Single-residue swaps in a nanobody modeled against a DUF1659 domain-containing protein

The target was a bacterial DUF1659 domain-containing protein.

Target sequence: MALQSLPYNSRLILRVQIGVQSGNPVLRNRSFNNVKPNAPDEAVYVVAQTLGNLQKYPVVKVVRTNDEELVEV

Starting nanobody (VHH), numbered sequentially along the chain: EVQLLESGGGLVQPGGSLRLSCAASGFTFSDAAMSWVRQAPGKGPEWVSAIFVPIVIMDYADSVKGRFTISRDNSKNTLYLQMNSLRAEDTAVYYCAKLEIDGFRLSMYRGQGTLVTVSS

Backbone model:
Amino acid sequence: MALQSLPYNSRLILRVQIGVQSGNPVLRNRSFNNVKPNAPDEAVYVVAQTLGNLQKYPVVKVVRTNDEELVEV
Amino acid sequence: EVQLLESGGGLVQPGGSLRLSCAASGFTFSDAAMSWVRQAPGKGPEWVSAIFVPIVIMDYADSVKGRFTISRDNSKNTLYLQMNSLRAEDTAVYYCAKLEIDGFRLSMYRGQGTLVTVSS
């Protein structure tokens, strides 16, 4: 019995700072569910920074998550 | 050279719909991140939406989320903006833009724009 792991989905999670309240940053988390599994991390990071730039929000954190299907071959 | 030609603007009643088109030439369209920007009378430019490649991310300004949809057809070198549930505050000149990302710099090449007027 042999198993393969097949990439089938990736997500970008983007945290931006949208303000300050009482000396603490106010953060917004955003998810993008349609990231191609084979996209390089550098490309994902550049897009994340560009999204923050377009909306004028500093990017605090960029997270990529990857899903894999396990199949028997 | 980059050429962008917007069309599809016009007069529409509130609640109505329009689809904007942008014919692109002078660059490899399928490799380019693209955007829509609008400018209302007497106001500065406002980002509306962007579509990124190759990772295929689409995003929208909060003011248009759920009402506007960005799309592209690489076989026709054309960018689209579907605008539904239009409001008076959507009145603006809409510009198609090619995003240029060079290290830490973001700049845009824009077309001449197409006017959308939302009025009773």

All structures and outcomes described here were computed, so each verdict reflects a predicted interface rather than a measured affinity.

The first mutant carried p.Met58Gly in the binder's CDR2, where Met58 only grazed target Phe32. Our calculations indicated that the swap disfavored complex formation, and the starting design remained the running best. The mutant could not be placed reliably on the target. So marginal a contact hardly explained this, although glycine may have loosened the surrounding backbone.

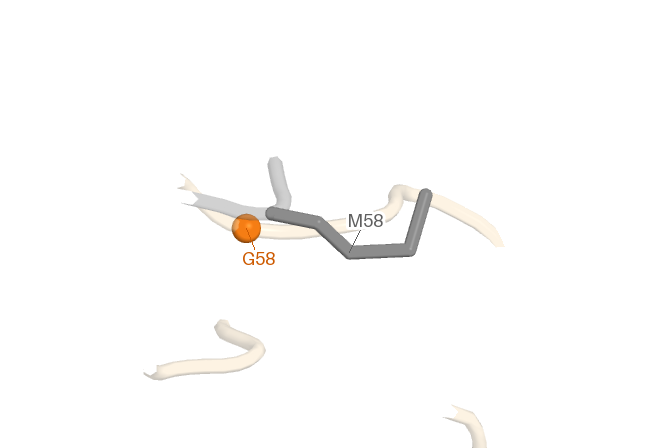
Close-up of p.Met58Gly overlaid on the earlier pose, with the old side chain in gray and the new residue in orange; target residues, blue elsewhere, lie too far away to be drawn. Dashes in these pictures mark polar contacts in a single prediction; the text counts only contacts that most of the models share.

In p.Phe52Pro, proline replaced a CDR2 ring that rested against the target's helical residues Val47, Thr50 and Leu51. Applied to this binder, the swap was predicted to be detrimental to binding, and it was not kept. No dependable binding mode emerged. Proline probably both removed a well-fitted hydrophobic surface and constrained the backbone.

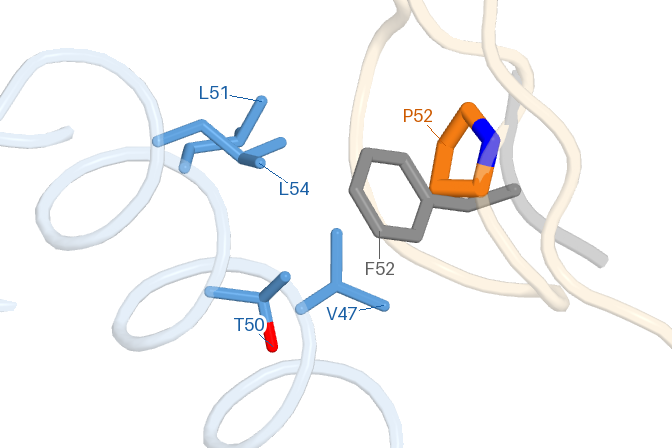
The p.Phe52Pro swap overlaid on the earlier pose, with target Val47, Thr50, Leu51 and Leu54.

The p.Phe52Tyr mutant added a hydroxyl to the same ring, beside target Val47, Thr50 and Leu51. It seemed to leave predicted affinity lower, so Phe52 stayed. The geometry of this complex was uncertain. Aromatic character alone was apparently insufficient, perhaps because the largely nonpolar patch offered the hydroxyl neither room nor a hydrogen-bonding partner.

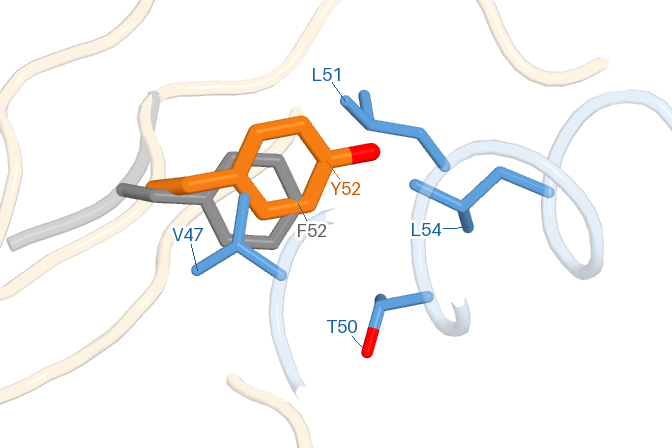
The p.Phe52Tyr swap overlaid on the earlier pose, with target Val47, Thr50, Leu51 and Leu54.

The p.Ile57Trp swap enlarged a CDR2 side chain that lay against target Phe32, Val35 and Val47. As modeled, it appeared to impair binding, and the running best was unchanged. The nanobody took up no well-defined position. The indole may have been too bulky for the place where these loop and helix residues of the target met.

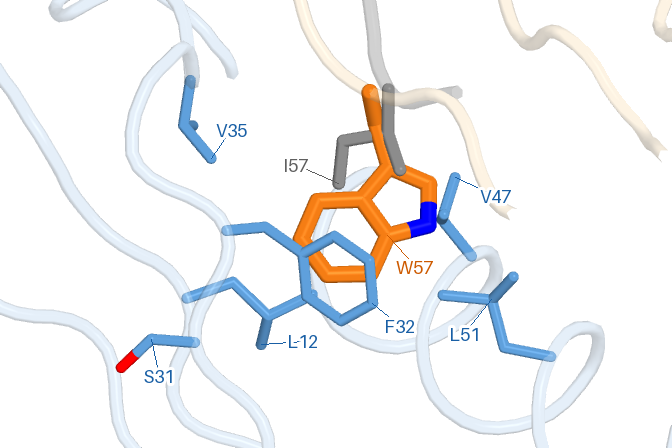
The p.Ile57Trp swap overlaid on the earlier pose, among target residues including Phe32, Val35 and Val47.

Next, p.Val56Gly removed a CDR2 side chain that leaned on Lys36 in a target loop. Our calculations indicated that this favored complex formation, and the mutant became the running best. Gly56 made no persistent contact with the target, so its own contacts did not explain the gain. Glycine may have allowed a more relaxed turn between binder Ile55 and Ile57.

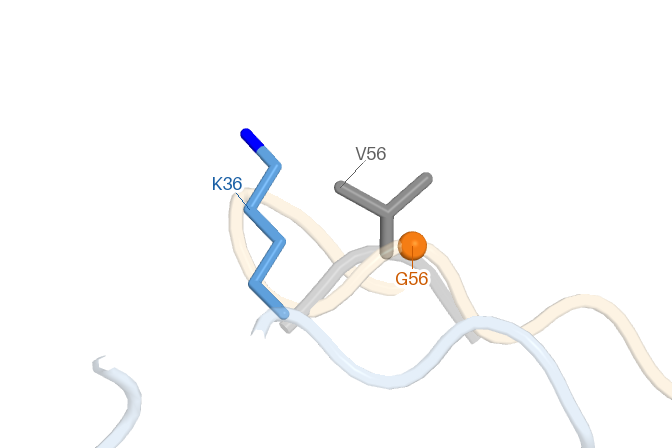
The p.Val56Gly swap beside target Lys36.

With Gly56 in place, p.Ile57Phe altered an isoleucine that now contacted target Phe32 and Val35. The swap was predicted to be highly detrimental to binding and was dropped. No trustworthy arrangement of the two chains was obtained. A flat, rigid ring presumably fitted this site less well than the branched aliphatic chain.

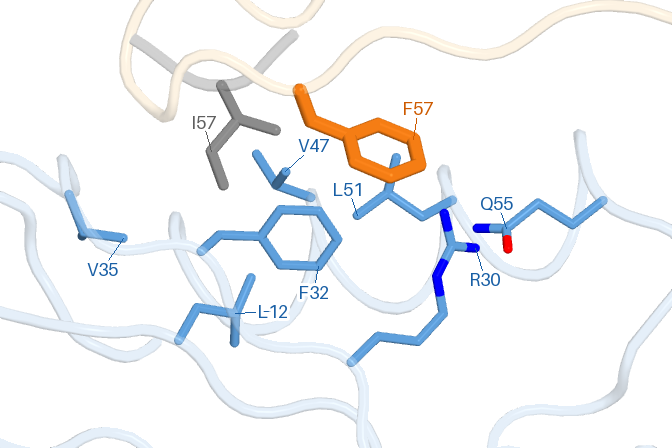
The p.Ile57Phe swap among target residues including Leu12, Phe32, Val35 and Val47.

The p.Ile57Trp swap was then applied to the Gly56 design, replacing the isoleucine next to target Phe32 and Val35. It seemed to leave computed affinity far lower, and Ile57 was retained. Again the binding mode was unresolved, suggesting that any flexibility from the neighboring glycine had not made room for an indole.

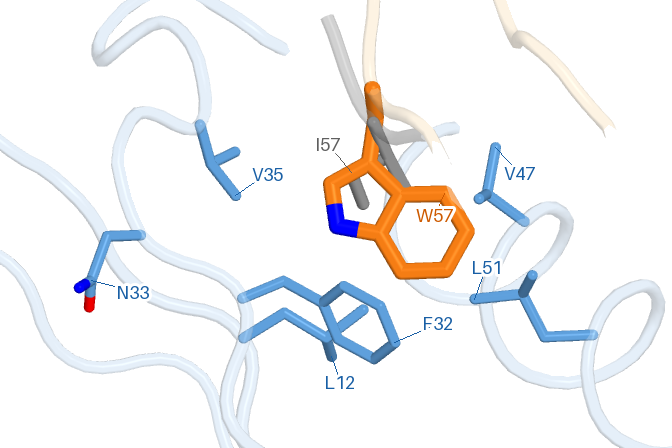
The p.Ile57Trp swap overlaid on the earlier pose, among target residues including Phe32, Asn33 and Val35.

In p.Met58Thr, a small polar residue replaced the methionine that brushed target Phe32. In the model, binding appeared essentially unaffected, and the running best kept Met58. Thr58 made the same glancing contact. Taken with the glycine result, this suggested that the position needed a side chain to support the local structure, though not necessarily a methionine.

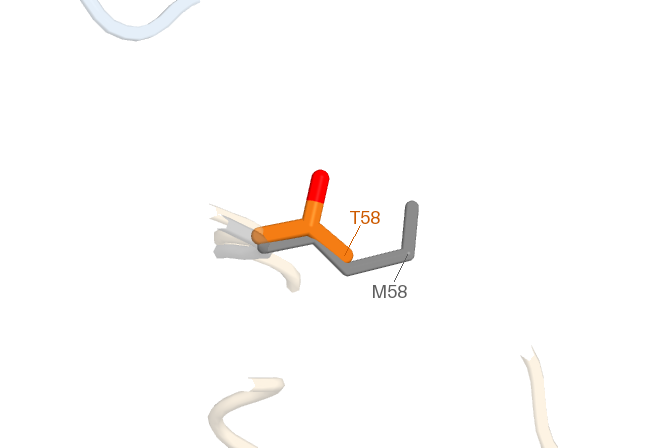
The p.Met58Thr swap, with no target residue near enough to be drawn.

In CDR3, p.Phe104Leu replaced a ring lying against the target's helical residues Tyr45, Val46 and Gln49. According to our calculations, the swap favored complex formation, and it joined Gly56 in the running best. Leu104 contacted target Val46 and Gln49 but not Tyr45 in this model. No added contact accounted for the gain; the smaller, more adaptable side chain may simply have settled more easily against the helix.

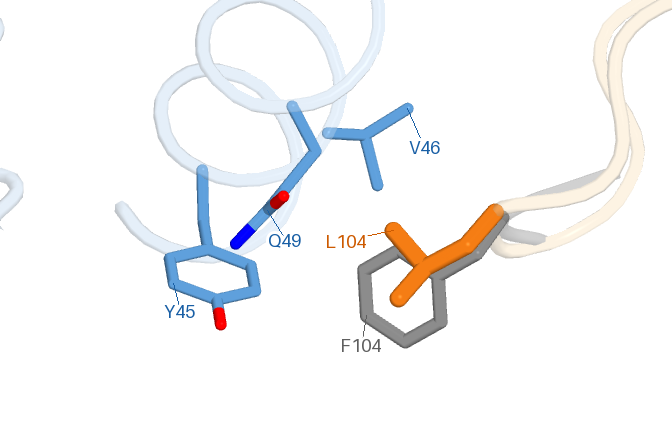
The p.Phe104Leu swap with target Tyr45, Val46 and Gln49.

The p.Asp59Gly mutant lacked a CDR2 aspartate that had formed a salt bridge with target Arg30, hydrogen-bonded to Gln55 and rested against Phe32 and Leu51. This swap was predicted to be detrimental to binding and was not carried forward. Gly59 only skimmed target Phe32. Binder Asp62 now paired with target Arg30, and binder Trp47 reached target Leu51, but these additions apparently did not make up for the missing aspartate.

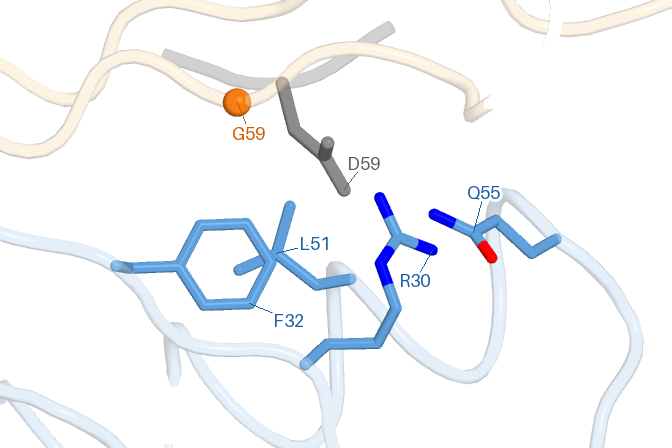
The p.Asp59Gly swap with target Arg30, Phe32, Leu51 and Gln55.

The p.Ile101His swap changed a CDR3 residue in light contact with target Val46 and Thr50. It seemed to leave predicted affinity about where it was, and the running best stood. His101 sat more closely against both residues and binder Leu99 gained contact with target Leu54, whereas binder Leu104 lost contact with target Gln49. These shifts may have roughly canceled out.

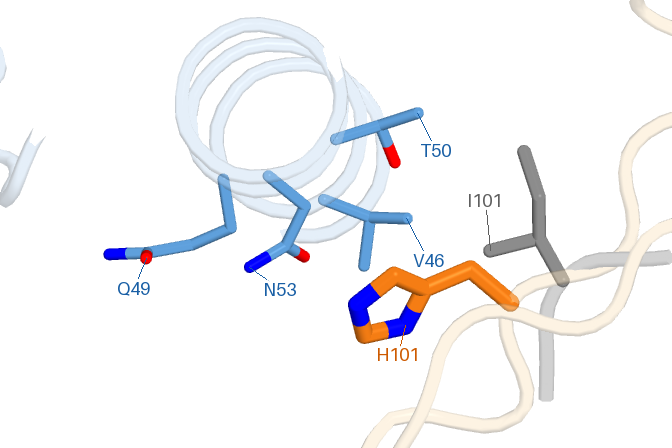
The p.Ile101His swap with target Val46, Gln49, Thr50 and Asn53.

In p.Ile57Ala, a methyl group replaced a side chain that, in the running best, touched target Leu12, Phe32, Val35 and Val47. The modeled swap appeared to impair binding severely and was discarded. The mutant had no reliable placement. Alanine probably left the hydrophobic site underfilled, which, alongside the aromatic swaps, pointed to a narrow preference in size and shape.

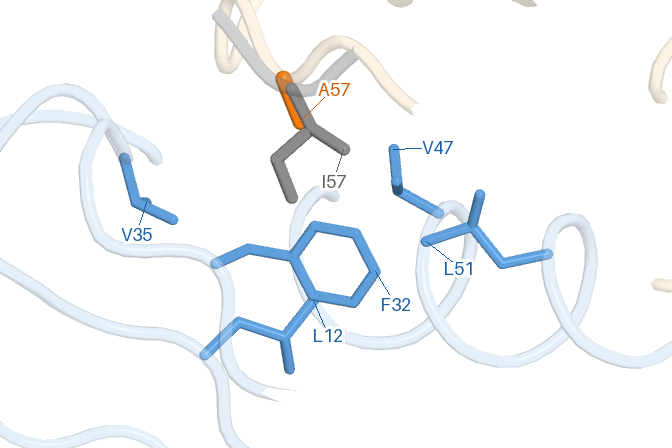
The p.Ile57Ala swap with target Leu12, Phe32, Val35, Val47 and Leu51.

The p.Pro54Thr swap replaced a CDR2 proline that scarcely reached target Lys36. Our calculations indicated that it strongly favored complex formation, and the running best now carried Thr54, Gly56 and Leu104. Thr54 lightly touched target Lys36, Ala39, Ala43 and Val47. Such faint contacts seemed insufficient to explain so large a change. Releasing the proline's backbone constraint may have let CDR2 as a whole sit better against the target.

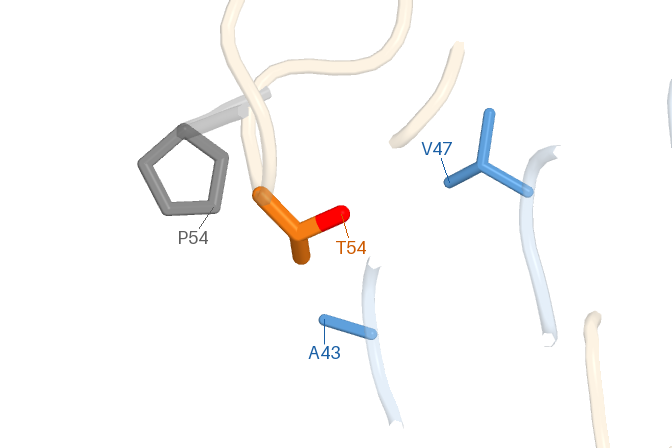
The p.Pro54Thr swap with target Ala43 and Val47.

In p.Leu106Tyr, tyrosine replaced a CDR3 leucine lying along target Thr50, Asn53 and Leu54. Applied to this binder, the swap was predicted to be neutral for binding, and Leu106 stayed. Tyr106 kept the same partners, while binder Leu104 gained a backbone hydrogen bond to target Asn53 and lost contact with target Val46. This partly polar stretch of helix seemed able to accommodate either side chain.

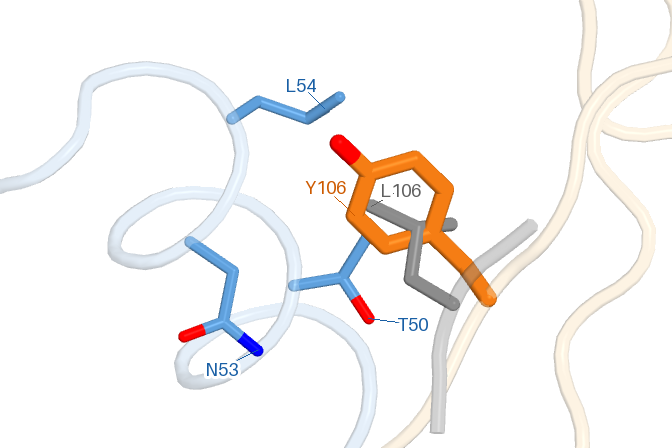
The p.Leu106Tyr swap with target Thr50, Asn53 and Leu54.

The p.Ile57Phe swap was next made in the Thr54 design, where Ile57 sat against target Phe32, Val35 and Val47. It seemed to leave modeled affinity much lower and was not adopted. This time the complex was interpretable: Phe57 contacted target Phe32, Val47 and Leu51, but not Val35. The ring apparently shifted the packing from the target loop toward the helix, suggesting that hydrophobic contact could not substitute for a matching shape.

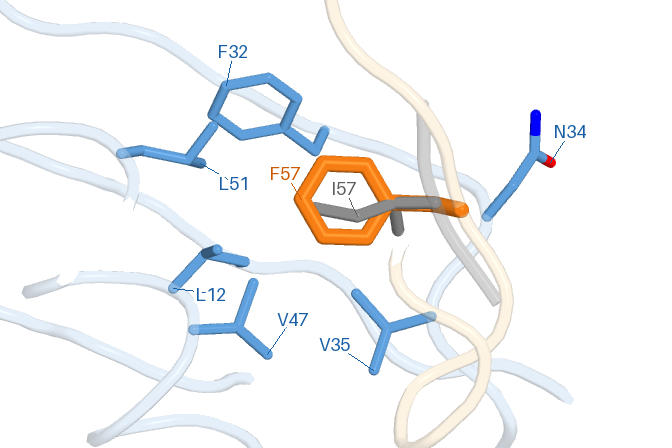
The p.Ile57Phe swap among target residues including Phe32, Val35, Val47 and Leu51.

The p.Ile57Lys mutant put a charged side chain where isoleucine met target Phe32, Val35 and Val47. As modeled, it appeared to impair binding greatly, leaving the running best unchanged. No convincing bound orientation was found. Burying an ammonium group among nonpolar residues would be expected to carry a heavy desolvation cost.

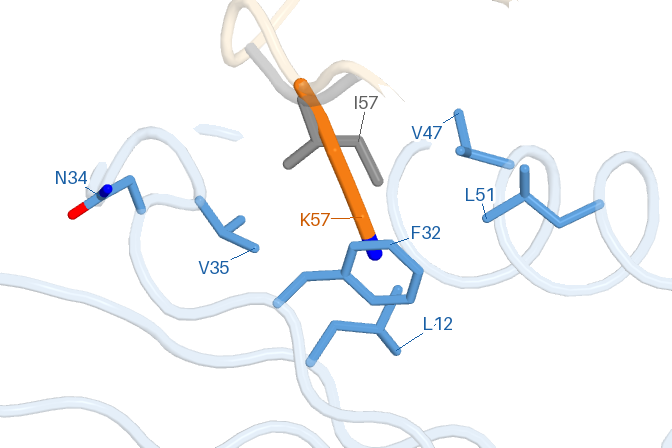
The p.Ile57Lys swap overlaid on the earlier pose, among target residues including Phe32, Val35 and Val47.

The p.Ile55Tyr swap changed a CDR2 residue that nestled against target Ala39, Ala43, Val44 and Val47 and shared a backbone-to-backbone hydrogen bond with target Lys36. By our calculations it strongly disfavored complex formation, and Ile55 was retained. Tyr55 kept the hydrogen bond and most of the packing but lost target Val44, and binder Leu104 lost a contact it had been making with target Tyr45. The ring may have seated less deeply than isoleucine, disturbing the fit along the helix.

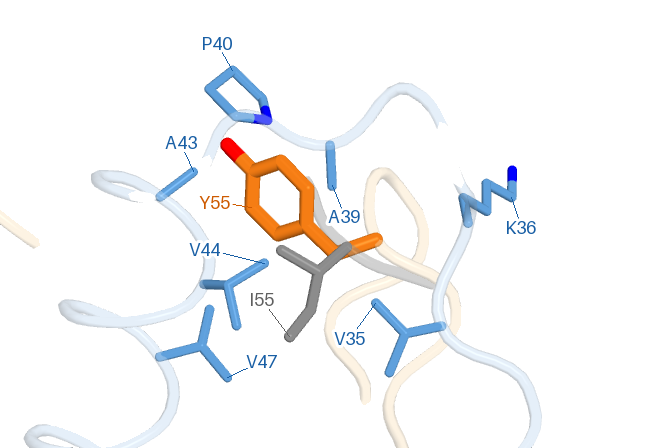
The p.Ile55Tyr swap among target residues including Lys36, Ala39, Ala43, Val44 and Val47.

In the Thr54 design, p.Ile57Ala shortened the side chain contacting target Phe32, Val35 and Val47. It was predicted to be detrimental to binding, though less so than before, and was not kept. Ala57 only grazed target Phe32, while binder Ile55 reached target Val35 and binder Asp62 formed a salt bridge with target Arg30. These adjustments may have partly cushioned the loss of packing.

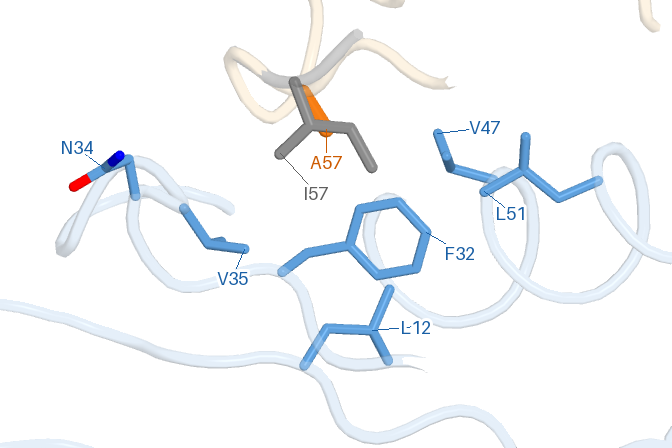
The p.Ile57Ala swap among target residues including Phe32, Asn34, Val35 and Val47.

The p.Asp59Arg swap reversed the charge of a residue that paired with target Arg30 and lay against target Phe32 and Leu51. In the model it appeared to impair binding severely, and Asp59 stayed. The complex could not be modeled with confidence. A salt bridge had probably given way to repulsion between arginines, with the longer side chain adding crowding.

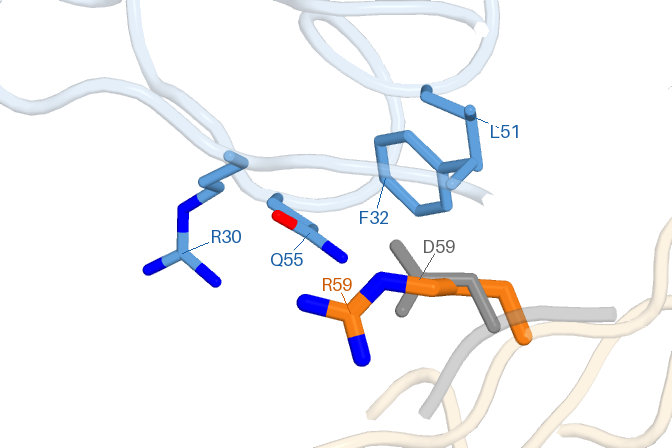
The p.Asp59Arg swap with target Arg30, Phe32, Leu51 and Gln55.

The best design overall was p.Pro54Thr/p.Val56Gly/p.Phe104Leu. It was predicted to bind far better than the starting nanobody, and its interface was modeled with confidence.

Final sequence: EVQLLESGGGLVQPGGSLRLSCAASGFTFSDAAMSWVRQAPGKGPEWVSAIFVTIGIMDYADSVKGRFTISRDNSKNTLYLQMNSLRAEDTAVYYCAKLEIDGLRLSMYRGQGTLVTVSS

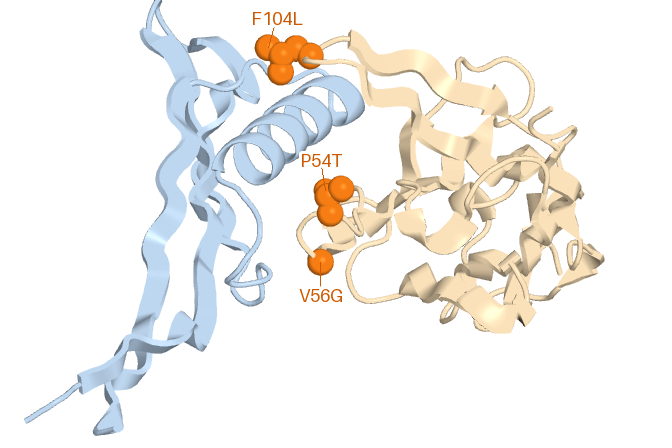
The whole final complex, with the target in pale blue, the binder in pale orange and the side chains that differ from the start as orange spheres.

Overall, the predictions favored a binder whose CDR2 presented closely fitted nonpolar side chains to the target's helix and the loop preceding it. These were Phe52 against target Val47, Thr50 and Leu51; Ile55 against target Ala39, Ala43, Val44 and Val47; and Ile57 against target Phe32, Val35 and Val47. They also favored an acidic residue at binder position 59, opposite target Arg30. In the final model, the backbone of binder Val53 and Ile55 hydrogen-bonded to target Lys36. Framework Trp47 lay against target Leu54 and Gln55, and framework Asp62 paired with target Arg28, although neither framework position was varied.

Around this core, the predictions preferred threonine to proline at binder position 54, glycine to valine at 56, and leucine to phenylalanine at 104, where the final model placed it against target Tyr45, Val46 and Gln49. Binder Thr58, His101 and Tyr106 were tolerated without clear benefit. The models argued against proline or tyrosine at 52, tyrosine at 55, aromatic rings, alanine or lysine at 57, glycine at 58, and removal or reversal of the negative charge at 59.